Client: Before we discuss any edits, what are the two chains?

Consultant: The target is a C1q domain-containing protein from the mussel Mytilus, and the binder is a 63-residue minibinder made of two helices joined by a loop.
Target sequence: MPAFTASLSSAQNINANDVVTFDKVWTKNGNHYDPNTGIFQAPREGLYHVSTTVMSASGKNVFVHIWQNENKTVALYPGPGYSEATANMVLHLKKGDKVTVRGGDNPDLFSSSENYCLFSAYLIA
Starting binder sequence: SRREELKAFVRVQLKQYRKQKSNVKKLLRENPDLSEEEVRNLKRAIKSIETQIAVIEAILEAI

Computed backbone of the complex, before any changes:
């Protein structure tokens, strides 16, 4: 069963459309999530549960989307000042489809060893 | 089994959100320089995390 859960180990500022690299892997089955690129690639077609949580820093904005390949799916826009947003999606992925979290603007993601930002996916069916 | 593998991954996700809740509470408690808006946002974040935990618990129970 393809699966992973990862977090950001430190704050990350990225450009619009850049991939957020959730670098700290907590659990996985297979090597379908690459913590160096932030890309999950579906090894087979099916329905996947996909979730992410993001938090903004003091005085900073976060605006990101979950992407399937080159298409935006859902936005997360908690606003500034330690605001949190979480999205849960069920996505139909084809074999080789990529799922990422990417900047919608120049976001300042807040995190630390306390793991405030999370990214997770697993095959349901 | 596939079902037991799925439960195991969902339990890790649940542990992560429970830890996140604890860490957000700690951030709120230990930072005296938070603005009124930041305090409200962190309290709202705790409520959001509690909701996420309840969703994950329901998923785990349904598996």
């Amino acid at each position: 069963m393809p699966a992973f859960t990862a977090s950001l180990s430190s704050a990350q500022n990225i450009n619009a459309n850049d991939v957020v690299t959730f670098d700290k892997v907590w659990t996985k089955n297979g090597n379908h999530y690459d913590p160096n690129t932030g890309i999950f690639q579906a090894p087979r077609e099916g329905l996947y549960h996909v979730s992410t949580t993001v938090m903004s820093a003091s005085g900073k904005n976060v605006f990101v989307h979950i992407w399937q390949n080159e298409n935006k799916t859902v936005a997360l826009y908690p606003g500034p000042g330690y605001s949190e947003a979480t999205a849960n999606m069920v996505l139909h992925l084809k074999k080789g489809d990529k799922v990422t979290v990417r900047g919608g603007d120049n976001p300042d993601l807040f995190s630390s060893s306390e793991n405030y930002c999370l990214f997770s996916a697993y095959l349901i069916a | 089994s596939r079902r037991e593998e799925l439960k195991a991954f969902v339990r890790v996700q649940l542990k992560q959100y429970r830890k996140q809740k604890s860490n957000v509470k700690k951030l709120l408690r230990e930072n005296p320089d938070l603005s009124e808006e930041e305090v409200r946002n962190l309290k709202r974040a705790i409520k959001s995390i509690e909701t996420q935990i309840a969703v994950i618990e329901a998923i785990l129970e349904a598996i």

Client: Where does the binder sit, and how firm is this knowledge?

Consultant: The structures and the changes in binding are all computed, by a model that scores predicted interfaces; none is measured. In the starting model, helix 1 runs across target strands. Binder L6 and V10 pack on target Y122, F9 on target M1, A3, T27, K28 and N29, and Y17 on target T53 and L118. Further along, binder L27 packs on target Y82, F110 and Y116. Helix 2 places L42 on target Y82, A45 and S48 at target E84, and N41 and Q52 within hydrogen-bonding reach of target S83 and N88. The starting design is the first current lead.

Client: Take the mutant with two helix 1 edits, F9H and Y17W. How does it do?

Consultant: It is predicted to impair binding severely, so the starting design remains the current lead. F9 packs on target M1, A3, T27, K28 and N29, while Y17 packs on T53 and L118 and hydrogen-bonds to T53. With H9 and W17 the model finds no reliable placement, so there are no new contacts to read. Tryptophan lacks tyrosine's hydroxyl, which may matter at T53, but the pair cannot tell us which edit does the damage.

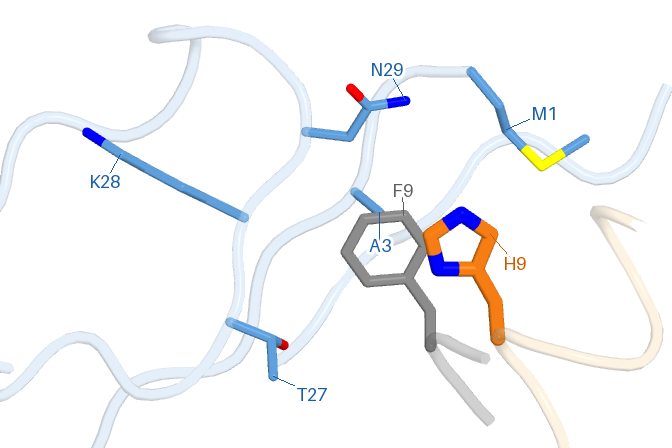
F9H in close-up, old side chain gray and new one orange, with target residues M1, A3, T27, K28 and N29 in blue. Throughout, dashed lines are the polar contacts of just the one model drawn; only those that persist from model to model count as bonds in the text.

Client: Now L6V, near the start of helix 1. What happens at target M1 and Y122?

Consultant: The mutant is expected to be a far weaker binder, and the current lead is unchanged. L6 packs on both of those target residues. V6 leaves the model without a trustworthy pose, perhaps because the shorter side chain fills less of the space beside them.

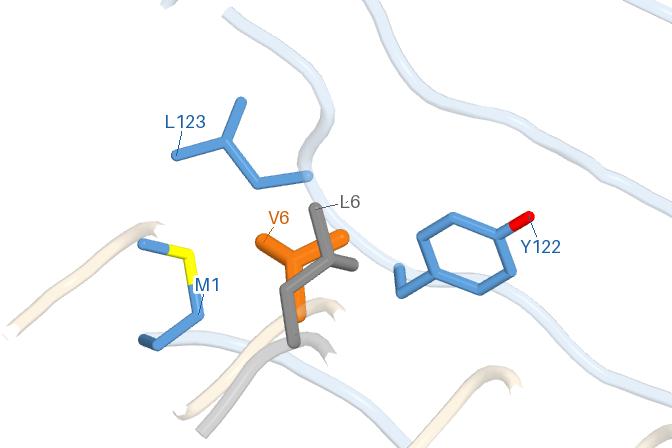
L6V in close-up, with target residues M1, Y122 and L123.

Client: On helix 2, I56V trims a side chain that has no steady contact with the target. Does that matter?

Consultant: Yes, it is predicted to impair binding, and I56 stays in the current lead. Neither I56 nor V56 holds a steady target contact. The visible change is elsewhere: binder Y17 loses its hydrogen bond to target T53. How the edit would cause that is not clear from the contacts.

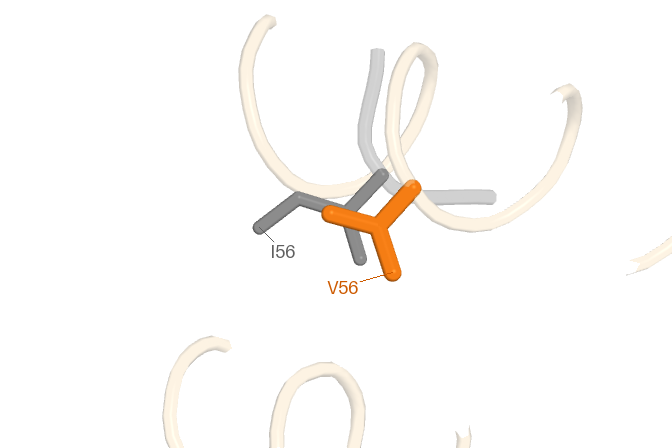
I56V in close-up, with no target residue close enough to be drawn.

Client: And I59L, close to the end of helix 2?

Consultant: This edit is predicted to destabilize the complex, so it is not carried forward. I59 lightly touches target H49 and Y122, whereas L59 keeps only the slight contact with Y122. The two side chains are equally greasy and similar in size, so the difference is probably one of shape.

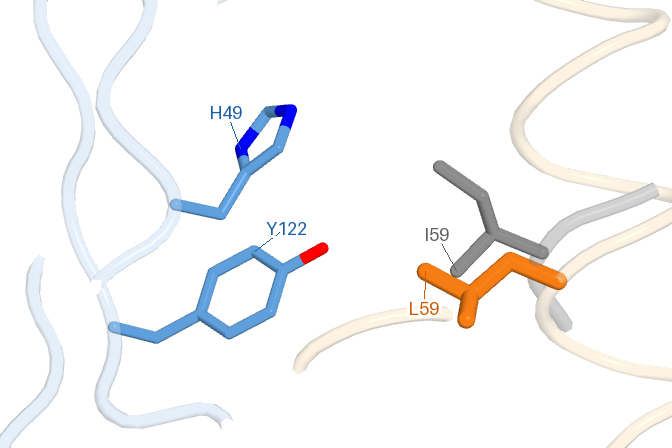
I59L in close-up, with target residues H49 and Y122.

Client: S48 hydrogen-bonds to target E84. What does S48I do?

Consultant: It is predicted to impair binding badly, and the current lead keeps S48. With I48 the model no longer settles on a confident arrangement. Isoleucine's side chain cannot hydrogen-bond, which likely makes it a poor partner for a charged glutamate.

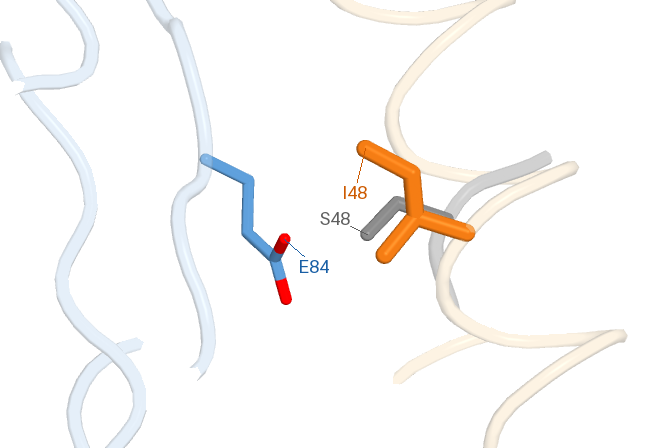
S48I in close-up, with target residue E84.

Client: Back to position 6, this time with L6A. How does the smaller residue fare?

Consultant: The mutant is expected to be a much weaker binder; L6 stays. The leucine's packing on target M1 and Y122 has no dependable replacement in the model. Alanine is smaller still than valine, so both results fit a need for leucine's bulk here.

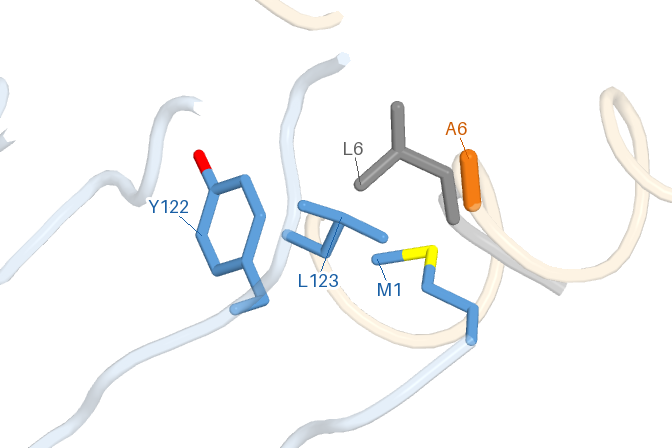
L6A in close-up, with target residues M1, Y122 and L123.

Client: L42 packs on target Y82 from helix 2. What about L42V?

Consultant: Binding is predicted to be impaired, though not drastically, and the current lead holds. V42 still packs on target Y82, but the smaller side chain probably covers it less well. Elsewhere, binder K26 gains a salt bridge with target E114 and Q20 packs on L118, while Y17 loses its hydrogen bond to T53 and N23 its packing on Y116.

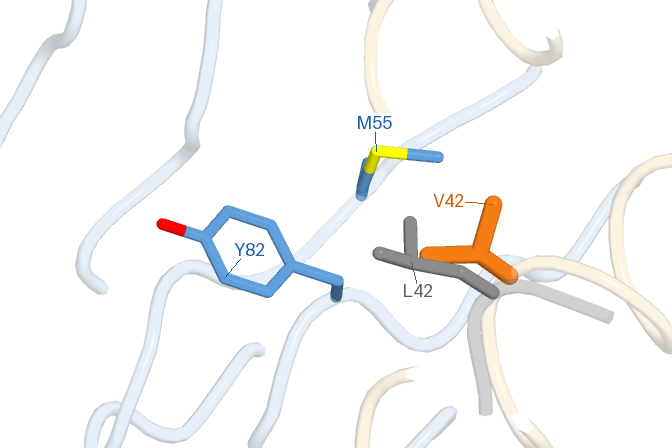
L42V in close-up, with target residues M55 and Y82.

Client: V10N puts a polar side chain against target Y122. The result?

Consultant: A severe loss of binding is predicted, so V10 remains. The valine packs on Y122, but with N10 the model offers no pose worth trusting. A likely reason is that asparagine's polar group is a poor substitute for a nonpolar surface against the tyrosine ring.

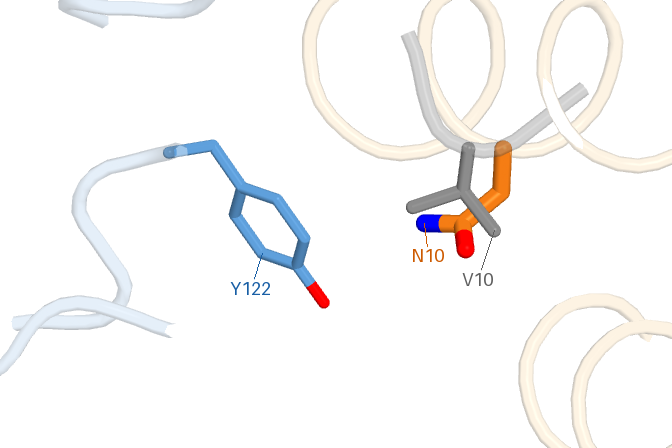
V10N in close-up, with target residue Y122.

Client: A8S is a small change on helix 1, at a residue with no steady target contact. Does it register?

Consultant: It does: the edit is predicted to improve binding, and A8S joins the current lead. S8 has no steady target contact either, so the contacts leave the gain unexplained.

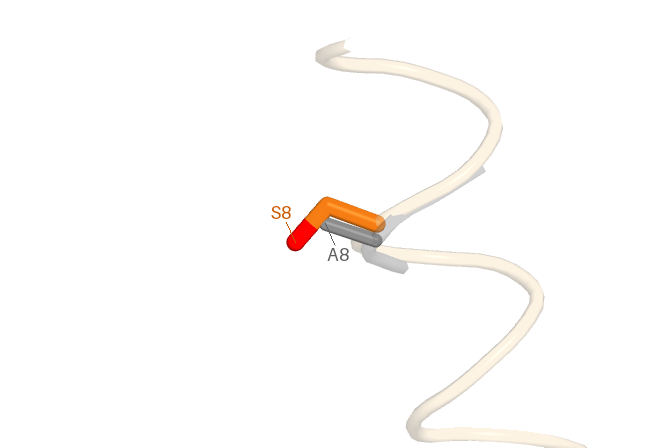
A8S in close-up, with no target residue close enough to be drawn.

Client: With S8 in place, consider L42E, which puts a charge beside target Y82.

Consultant: That mutant is expected to be a far weaker binder, and the current lead keeps L42. The leucine's packing on Y82 gives way to a model with no confident placement. A negative charge is probably ill suited to a spot where a greasy side chain rests on an aromatic ring.

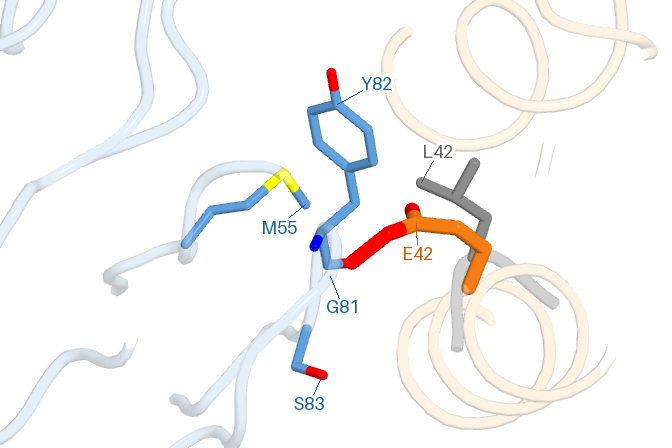
L42E in close-up, with target residues M55, G81, Y82 and S83.

Client: Q13 hydrogen-bonds to target S51. What does Q13E change?

Consultant: It is predicted to stabilize the complex, and E13 enters the current lead. E13 keeps the hydrogen bond to S51, adds others to target S120 and Y122, and packs on those two as well. A carboxylate probably suits this cluster of hydroxyl groups. Binder V12 also gains packing on W26 and Q16 on L118, though Y17 gives up its hydrogen bond to T53.

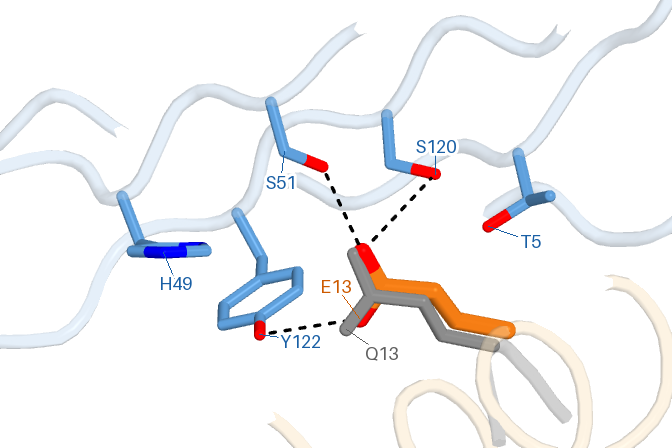
Q13E in close-up, with target residues T5, H49, S51, S120 and Y122.

Client: A45 packs on target E84. Could A45N do more there?

Consultant: It makes more contacts, yet it is predicted to impair binding heavily, so A45 stays. N45 hydrogen-bonds to the backbone of target Y82 and E84 and packs on S83 and E84. Y17 regains its bond to T53 and K26 pairs with E114, but V12 loses W26, E13 loses its packing on S120 and L27 loses F110. The bulkier polar side chain may disturb packing elsewhere, at a cost the new bonds do not repay.

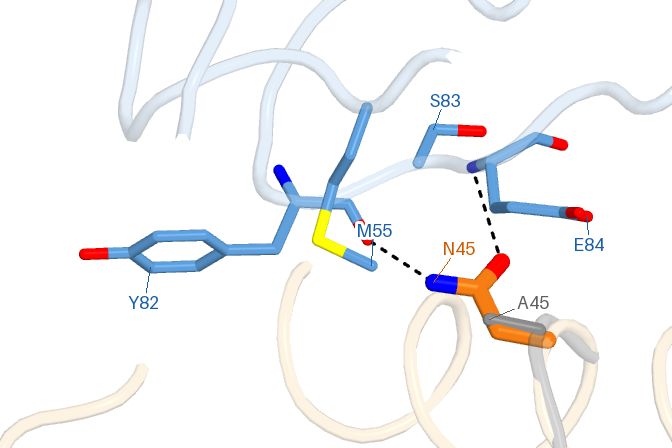
A45N in close-up, with target residues M55, Y82, S83 and E84.

Client: Next comes a double mutant, R2M with E38S. R2 sits near target R44, and E38 reaches target S58, G81 and Y82.

Consultant: Together they are expected to make a much weaker binder, and neither is carried forward. M2 removes a like-charge approach to R44 but touches it only lightly. S38 loses the hydrogen bond to S58 and keeps just slight contact with G81 and Y82, while L27 stops packing on Y82. Serine's shorter reach could contribute, but the two edits are not separated.

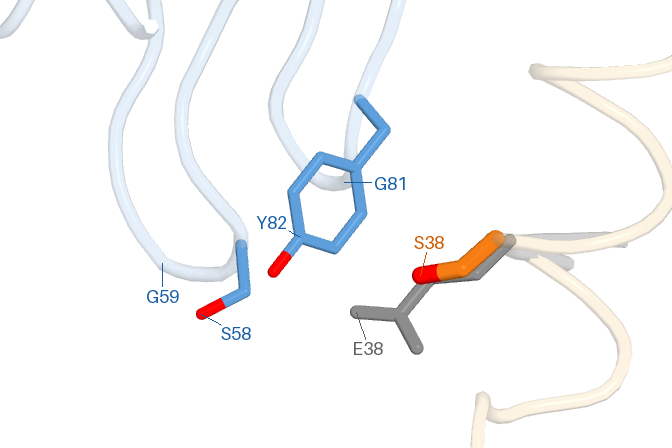
E38S in close-up, with target residues S58, G59, G81 and Y82.

Client: Q20 uses its side chain to hydrogen-bond to the backbone of target Y116. What if it becomes greasy, as in Q20I?

Consultant: The edit is predicted to improve binding, and I20 becomes part of the current lead. That hydrogen bond goes, and I20 packs on target Y116 and L118 instead, a nonpolar side chain probably being well matched to them. Nearby, N23 swaps its hydrogen bonds at E114 for one to the backbone of N115. R2 now packs on M1, and I49 on E84.

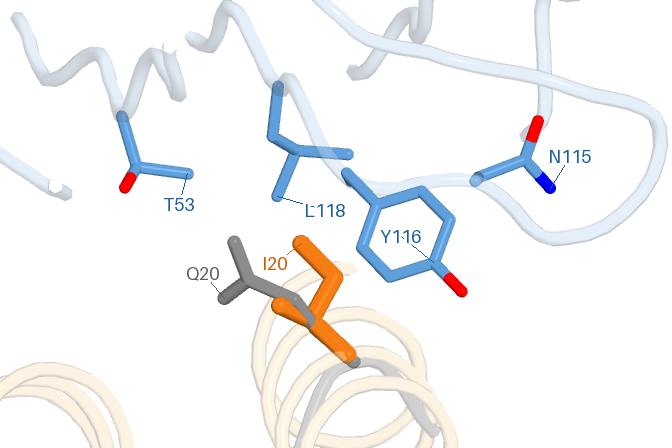
Q20I in close-up, with target residues T53, N115, Y116 and L118.

Client: Now Y17F and L27V together, both on helix 1.

Consultant: This pair is predicted to impair binding severely, leaving the current lead as it was. F17 packs on target T53 and L118, where Y17 packs on L118 alone. V27 keeps only a faint contact with Y116, where L27 packs on Y82, F110 and Y116. The smaller valine may be the costlier edit, but nothing here isolates it.

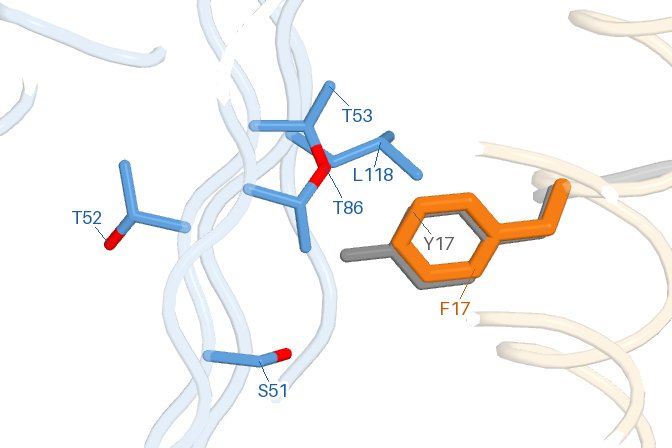
Y17F in close-up, with target residues S51, T52, T53, T86 and L118.

Client: And L27F, which goes larger at the same position?

Consultant: Predicted binding is essentially unchanged, so the current lead keeps L27. F27 still packs on target Y82 and F110 but not on Y116, and N23 moves its hydrogen bonds from N115 to E114. Another large nonpolar side chain seems able to do leucine's job here.

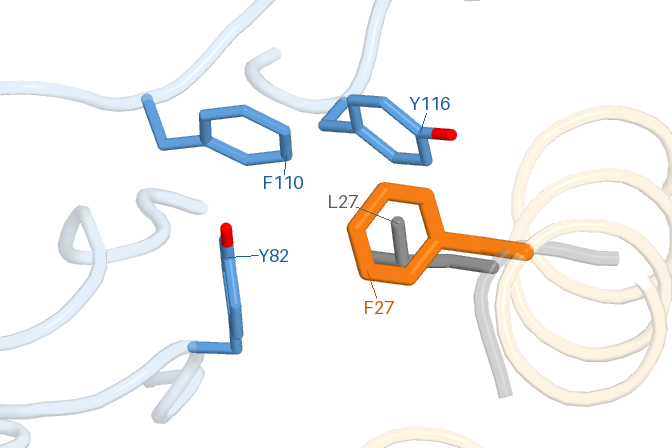
L27F in close-up, with target residues Y82, F110 and Y116.

Client: F9H returns, now paired with I56V, on a lead that carries S8, E13 and I20.

Consultant: This time the mutant is predicted to improve binding, and both edits are carried forward. H9 packs on target A3, K28 and N29 and hydrogen-bonds to T27, giving up the packing on M1. V56 loses the light touches I56 has on H49, N88 and Y122, while I59 now packs on Y122. R2 and I49 lose their packing on M1 and E84. Histidine can pair aromatic packing with a hydrogen bond, which may help, but the gain belongs to the pair.

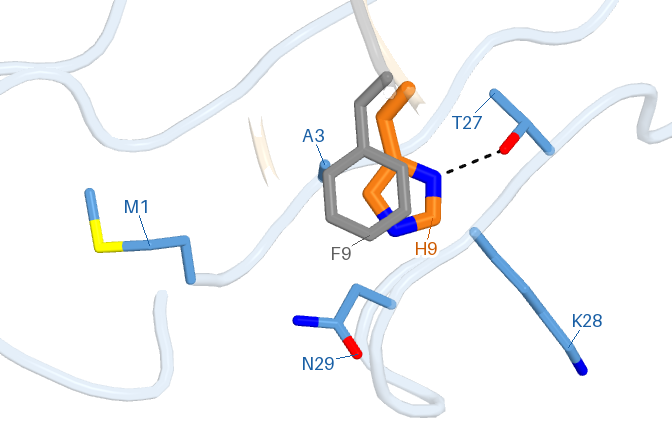
F9H in close-up, with target residues M1, A3, T27, K28 and N29.

Client: A45K offers a positive charge to target E84. Does it pay?

Consultant: No, it is predicted to destabilize the complex, and A45 stays in the current lead. K45 packs on M55 and E84, but Y17 loses its hydrogen bond to T53 and L27 its packing on Y82. As with N45, the larger side chain may cost more than its local contacts return.

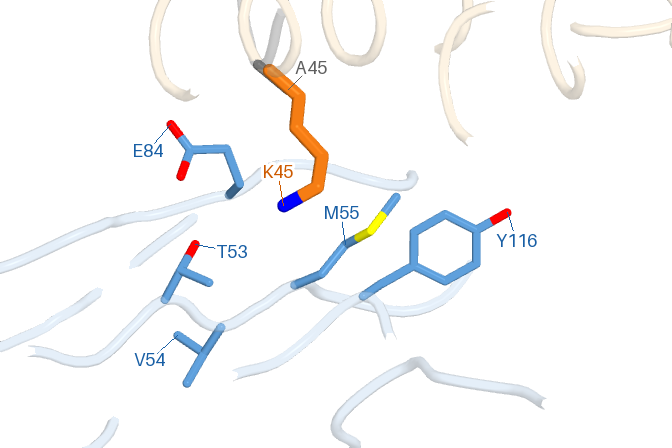
A45K in close-up, with target residues T53, V54, M55, E84 and Y116.

Client: And V55N, on helix 2 near target N88?

Consultant: It leaves predicted binding about where it was, so V55 is kept. Both V55 and N55 touch N88 only lightly, which fits a small effect. R2 packs on M1 again, but L6 loses M1 and E13 loses its packing on Y122.

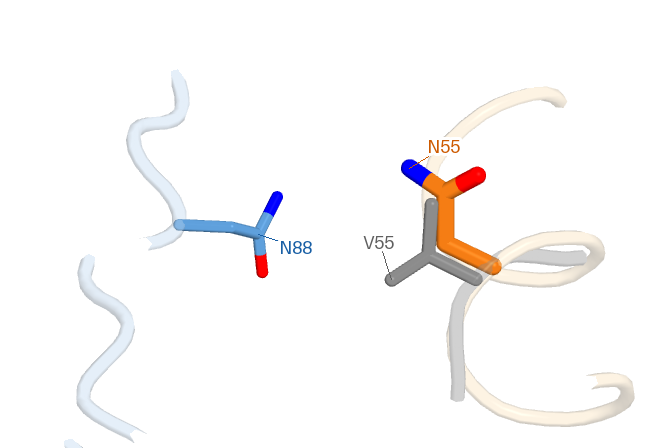
V55N in close-up, with target residue N88.

Client: Which design stands at the end?

Consultant: The lead carrying A8S, Q13E, Q20I, F9H and I56V is the overall best, and it is predicted to be a far stronger binder than the starting design.
Final binder sequence: SRREELKSHVRVELKQYRKIKSNVKKLLRENPDLSEEEVRNLKRAIKSIETQIAVVEAILEAI

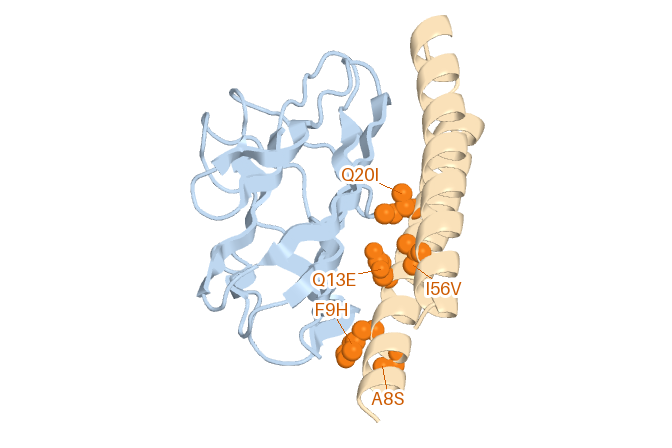
The whole final complex, target pale blue and binder pale orange, with the side chains that differ from the start shown as orange spheres.

Client: What, then, does this target want from a binder?

Consultant: The predictions favor a greasy stripe on helix 1. Position 6 wants leucine, since valine and alanine both fail beside target M1 and Y122. Position 10 wants a nonpolar residue rather than asparagine against Y122, and position 20 favors isoleucine over glutamine at Y116 and L118. Position 27 accepts leucine or phenylalanine near Y82 and F110; valine looks doubtful, though it is tried only alongside Y17F.

Polar groups pay where the target offers partners. Glutamate at 13 suits the S51, S120 and Y122 cluster, and serine at 48 suits E84 where isoleucine does not. Histidine at 9 works beside T27 in the final design, but only its pairing with I56V is tested there, and I56V alone impairs the starting design. Tyrosine at 17 and glutamate at 38 are best kept, though their replacements are tried only in pairs.

On helix 2, leucine at 42 should cover Y82: valine is weaker and glutamate much worse. Position 45 should stay small, because asparagine and lysine both lose ground despite new contacts at E84. Isoleucine is preferred to leucine at 59, and position 55 tolerates asparagine. What to avoid is shrinking or charging the greasy contacts, or judging an edit by its own new contacts while others slip away. Whether any of these designs truly binds remains unknown.